A phenylalanine sits amid the arginines, lysines and leucines of a helical site on large ribosomal subunit protein uL29, the target of this nanobody. All structures and effects on binding here are a prediction model's presumably reasonable guesses, not measurements.

Target sequence: MALLKSKQLKNLSVDELKNKLKELRLELFKERSAVEMRRIGKNTKRIRDLRKNIARILTVLREKGIHA

Starting nanobody: QVQLVESGGGLVQPGGSLRLSCAASGFTFSDYAMIWVRQAPGKGPEWIAYIDGSIVSFRDDSTKGRFTISRDNAKNTLYLQMTSLKPEDTALYYCARVDYDGIRIDYRGPGTQVTVSS

That phenylalanine, the target's Phe29, meets the binder's Ile35, Trp47 and Tyr50. Each trial mutates the working design, the best nanobody so far, in its binding loops (CDRs).

## Trial 1: Position 50

What does isoleucine in place of Tyr50 do in CDR2? It gives a poorer predicted binder. Tyrosine lies against the target's Leu26 and Phe29 and hydrogen-bonds to the Leu26 backbone. The variant has no reliable pose, perhaps because a shorter, branched side chain cannot cover that surface.

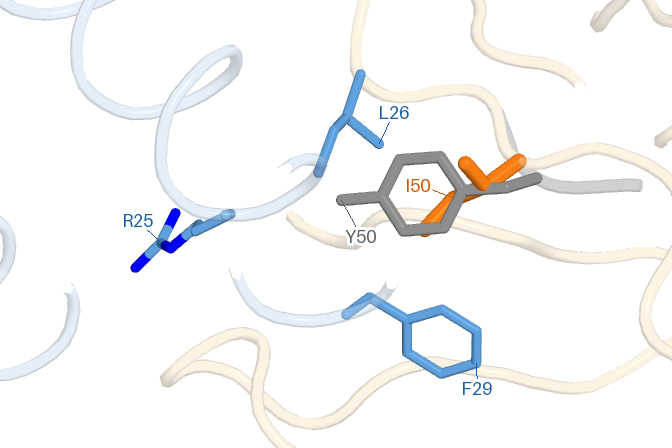
Isoleucine (orange) in place of Tyr50 (gray), with the target's Arg25, Leu26 and Phe29 (blue). Each close-up shows one of several predicted models, with close polar atoms joined by dashes; the text counts only contacts that most of the models share.

## Trial 2: Position 100

How does valine in place of Tyr100 fare in CDR3? Predicted binding is about the same, and tyrosine stays. Valine keeps the backbone hydrogen bond to the target's Arg25 but loses the packing against Leu58 and Ala68. The binder's Tyr50 also loses its hydrogen bond, and Ile55 leaves the target's Glu23, so these contacts seem dispensable.

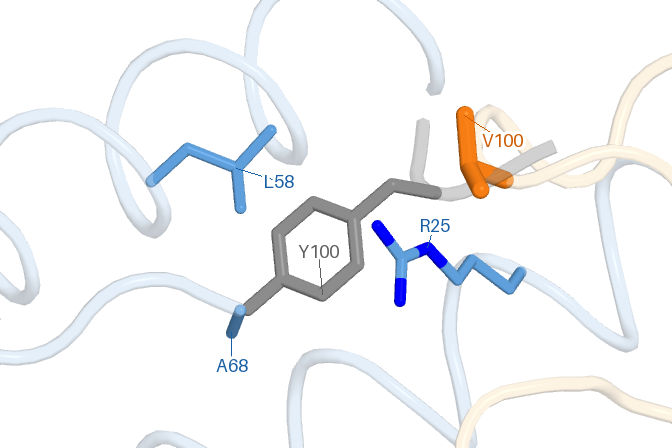
Valine in place of Tyr100, with the target's Arg25, Leu58 and Ala68.

## Trial 3: Position 53

What about alanine in place of Gly53, in CDR2? The variant comes out behind in the prediction. Glycine only grazes the target's Lys22, yet adding a methyl group leaves the pose uncertain. The contacts do not explain why.

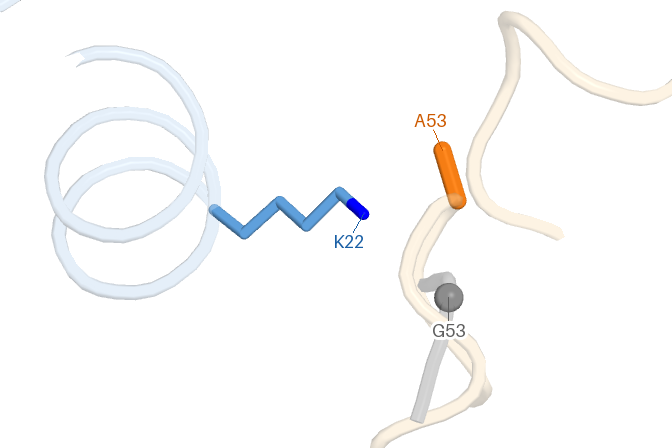
Alanine in place of Gly53, overlaid on the earlier pose with the target's Lys22.

## Trial 4: Positions 50, 52 and 100

What follows from glutamine in place of Tyr50, glycine in place of Asp52 and glutamate in place of Tyr100? Predicted binding is weaker, with no dependable pose. Two packing rings disappear, along with the CDR2 carboxylate that forms a salt bridge to the target's Arg25. Their separate effects are unknown.

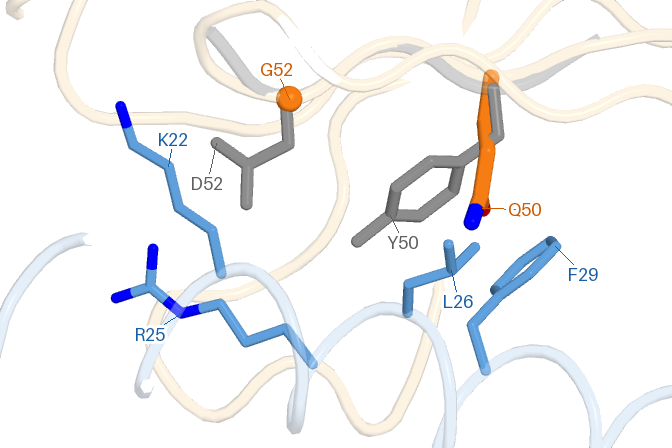
Glutamine in place of Tyr50 and glycine in place of Asp52, overlaid on the earlier pose with the target's Lys22, Arg25, Leu26 and Phe29.

## Trial 5: Position 59

How does histidine in place of Arg59 compare, in CDR2? It is inferior by the score. Arginine rests against the target's Met37, near the like-charged Arg39. Histidine should ease that repulsion, but the variant cannot be placed with confidence, so arginine's reach may matter more.

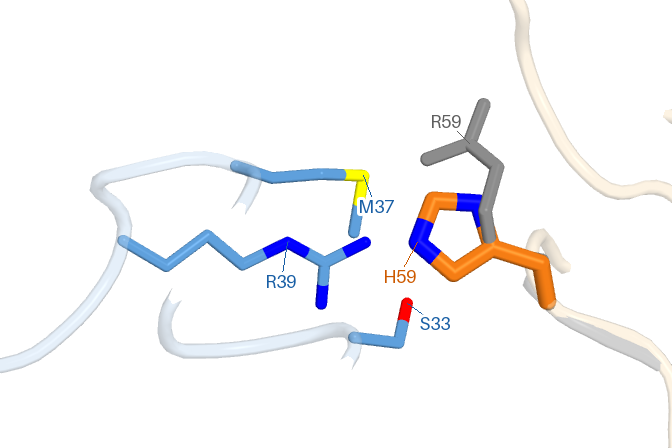
Histidine in place of Arg59, overlaid on the earlier pose with the target's Ser33, Met37 and Arg39.

## Trial 6: Position 50

And valine in place of Tyr50? It is predicted to bind more weakly. As with isoleucine, no convincing pose emerges, suggesting that hydrophobicity alone cannot replace the broad ring against the target's Leu26 and Phe29.

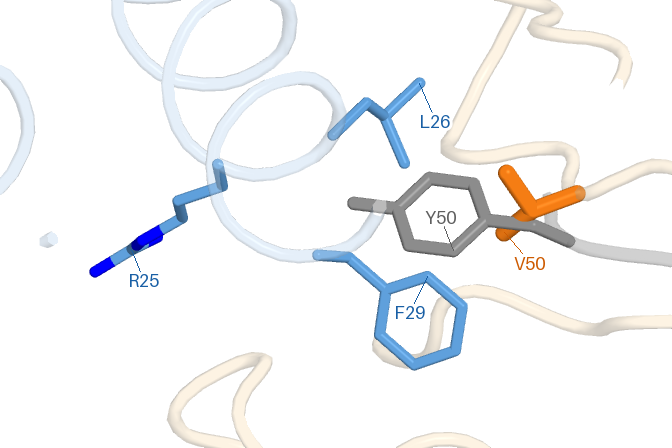
Valine in place of Tyr50, with the target's Arg25, Leu26 and Phe29.

## Trial 7: Positions 35, 50 and 57

What happens with arginine in place of Ile35 in CDR1, plus leucine in place of both Tyr50 and Ser57 in CDR2? The result is a poorer predicted binder with an unresolved pose. The original residues cover the target's Leu26 and Phe29, and serine hydrogen-bonds to Lys30. A charge beside Phe29 may be costly, but no mutation is isolated.

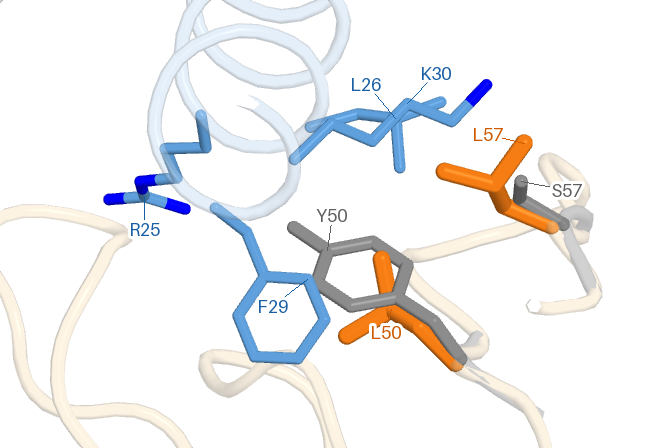
Leucine in place of Ser57 and Tyr50, overlaid on the earlier pose with the target's Arg25, Leu26, Phe29 and Lys30.

## Trial 8: Position 103

What does tyrosine in place of Ile103 do in CDR3? Predicted binding is stronger, and the mutation joins the working design. Tyrosine retains isoleucine's packing and backbone hydrogen bond with the target's Arg32 while also reaching Leu28 and Arg51. Its flat ring plausibly suits leucine and the long arginine side chains.

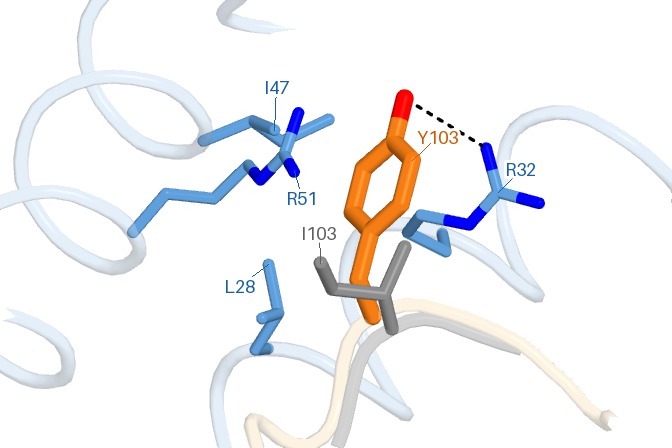
Tyrosine in place of Ile103, with the target's Leu28, Arg32, Ile47 and Arg51.

## Trial 9: Positions 50, 102 and 103

How do phenylalanine in place of Tyr50, alanine in place of Gly102 and histidine in place of Tyr103 fare together? They come out far behind in the prediction, without a trustworthy pose. Position 50 loses its hydroxyl, the ring at 103 shrinks, and a methyl appears where CDR3's glycine skims the target's Arg25, Leu28 and Phe29. Any of these could contribute.

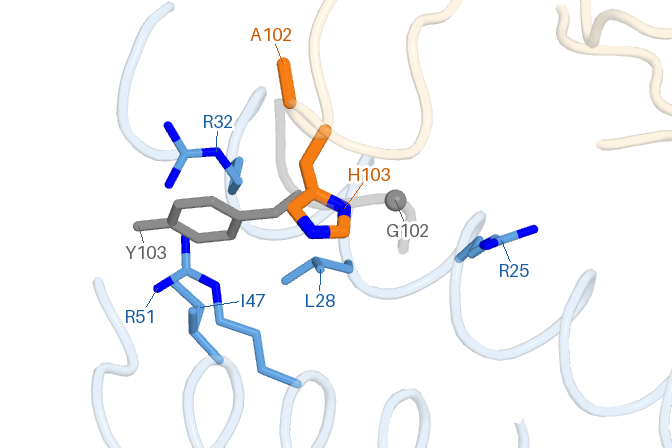
Histidine in place of Tyr103 and alanine in place of Gly102, with the target's Arg25, Leu28, Arg32 and Arg51.

## Trial 10: Positions 52, 53 and 100

What about tryptophan in place of Asp52, isoleucine in place of Gly53 and leucine in place of Tyr100? Predicted binding is much weaker, and the pose is uncertain. Losing the salt bridge to the target's Arg25 and adding bulk near Lys22 are plausible causes, though neither is tested separately here.

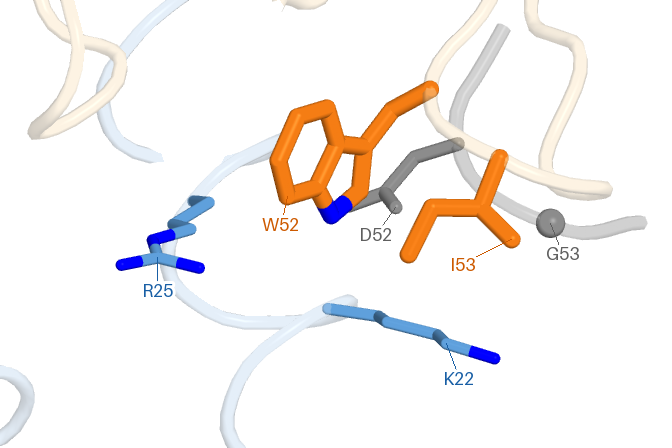
Tryptophan in place of Asp52 and isoleucine in place of Gly53, with the target's Lys22 and Arg25.

## Trial 11: Position 52

How does tyrosine in place of Asp52 compare? It is inferior by the score. Tyrosine still meets the target's Lys22, but exchanges the Arg25 salt bridge for packing and a hydrogen bond, which may not repay the lost charge pairing. The binder's Tyr50 also loses its hydrogen bond.

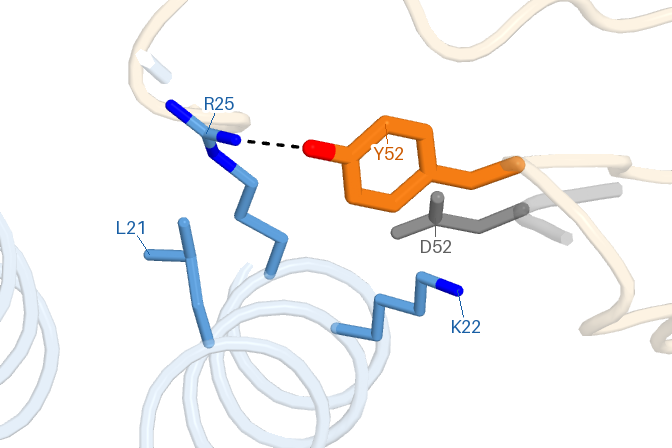
Tyrosine in place of Asp52, with the target's Leu21, Lys22 and Arg25.

## Trial 12: Position 57

What comes of arginine in place of Ser57? The variant is predicted to bind far more weakly. Serine sits against the target's Leu26, whereas arginine yields no reliable pose, possibly because the nearby Lys30 repels it.

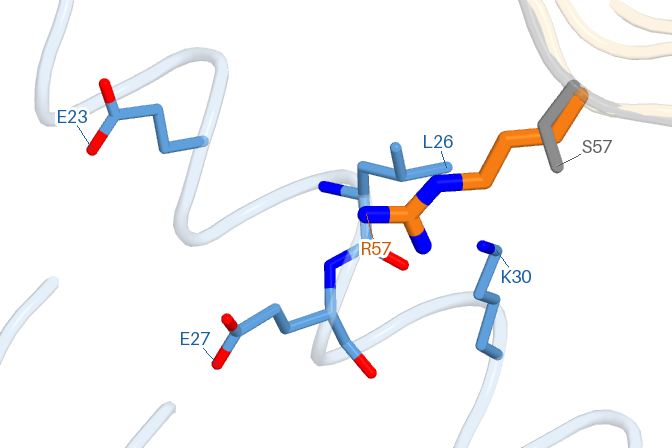
Arginine in place of Ser57, overlaid on the earlier pose with the target's Glu23, Leu26, Glu27 and Lys30.

## Trial 13: Position 57

And tyrosine in place of Ser57? It comes out ahead in the prediction and is carried forward. Packing extends from the target's Leu26 to Phe29 and Lys30, suggesting that an uncharged ring suits this patch. Elsewhere, the binder's Tyr100 gains contact with the target's Leu21, while Tyr50 gives up its hydrogen bond.

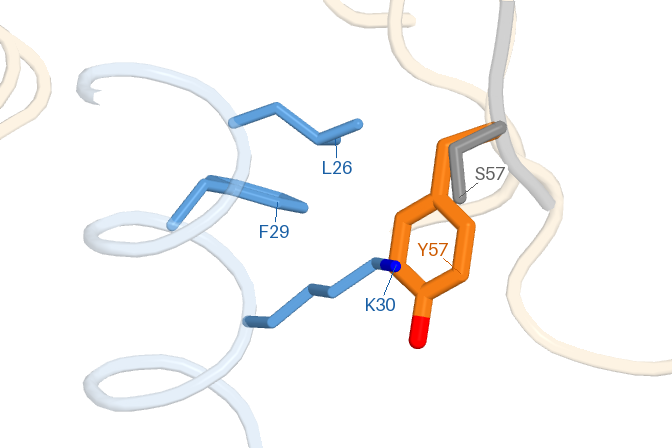
Tyrosine in place of Ser57, with the target's Leu26, Phe29 and Lys30.

## Trial 14: Positions 31, 55 and 100

What happens with one mutation per loop: glutamate in place of Asp31, tyrosine in place of Ile55 and phenylalanine in place of Tyr100? This is a poorer predicted binder. Positions 31 and 100 keep their backbone hydrogen bonds to the target's Arg25. Tyr55 holds on to the target's Lys22 and Leu26, adding Glu23 and a hydrogen bond to Asn19, while Phe100 loses Leu21. These mixed changes offer no clear explanation.

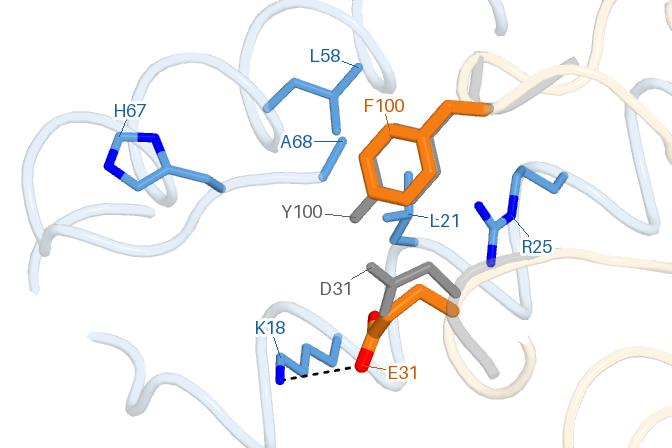
Phenylalanine in place of Tyr100 and glutamate in place of Asp31, with the target's Leu21, Arg25, Leu58 and Ala68.

## Trial 15: Position 52

How does tyrosine in place of Asp52 fare with Tyr57 present? It is far inferior by the score. Packing and a hydrogen bond again replace the salt bridge to the target's Arg25, and now the binder's Asp31 loses its backbone bond to that arginine too. Tyr100 trades the target's Leu21 for a hydrogen bond to the Ala68 backbone, and Tyr103 reaches the target's Ile47, apparently without compensating.

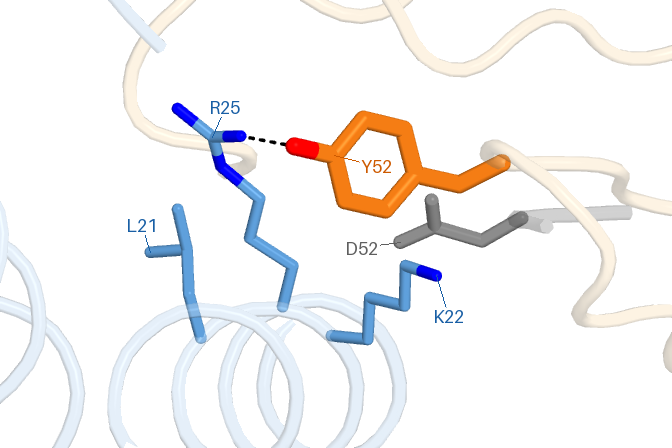
Tyrosine in place of Asp52, with the target's Leu21, Lys22 and Arg25.

## Trial 16: Positions 52, 100 and 104

What follows from tyrosine in place of Asp52, glutamate in place of Tyr100 and proline in place of Arg104? The variant is predicted to bind more tightly, and all three mutations are kept. The pose shifts: where CDR3's arginine only brushes the target's Arg32, proline nestles against Phe29, Arg32, Ser33, Glu36 and Met37. Tyr52 meets the target's Lys22 and Arg25 without the salt bridge, and Glu100 makes no lasting contact.

In the binder's framework, Pro45 and Trp47 gain packing against the target's Met37, and Trp47 swaps packing with Ser33 for a hydrogen bond. The binder's Asp31 and Tyr57 let go of Arg25 and Phe29, respectively. Proline's compact ring may suit this helix face, but no variant isolates it.

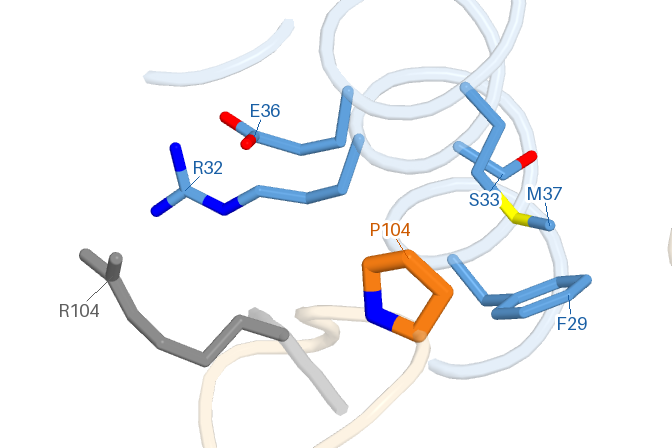
Proline in place of Arg104, with the old binder overlaid on the new pose beside the target's Phe29, Arg32, Ser33, Glu36 and Met37.

## What does this target want from a binder?

The best design overall carries Tyr52, Tyr57, Glu100, Tyr103 and Pro104. It is a far better predicted binder than the starting nanobody, with a confidently modelled interface.

Its sequence: QVQLVESGGGLVQPGGSLRLSCAASGFTFSDYAMIWVRQAPGKGPEWIAYIYGSIVYFRDDSTKGRFTISRDNAKNTLYLQMTSLKPEDTALYYCARVDEDGYPIDYRGPGTQVTVSS

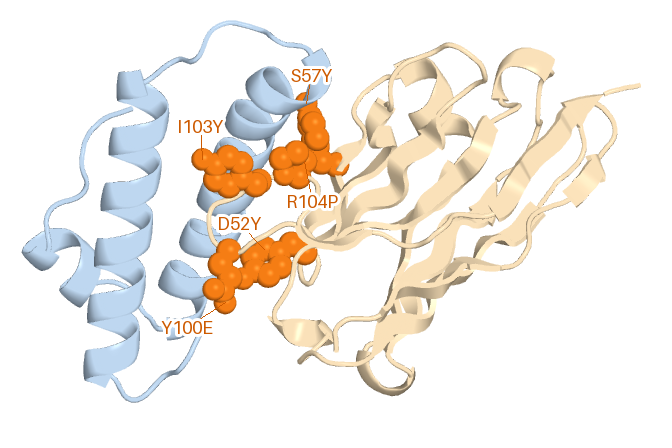
The whole final complex, with the target pale blue, the binder pale orange and side chains that differ from the start as orange spheres.

The predictions favor uncharged packing around the target's Leu26, Phe29 and Met37, supplied by the binder's Ile35, Pro45, Trp47, Tyr50, Tyr57, Val98 and Pro104. Tyrosines at 57 and 103 each help as single mutations. The target's arginines take polar partners: in the final pose, Tyr52 hydrogen-bonds to Arg25, Tyr103 hydrogen-bonds to Arg32, and the binder's Asp101 forms salt bridges with Arg32 and Arg51.

At binder position 52, the predictions prefer aspartate when it alone is varied, and tyrosine comes out ahead only alongside Glu100 and Pro104. Position 100 appears not to need a ring. The mutations they disfavor include isoleucine or valine in place of Tyr50, even a small side chain in place of Gly53, arginine at 57 and histidine in place of Arg59.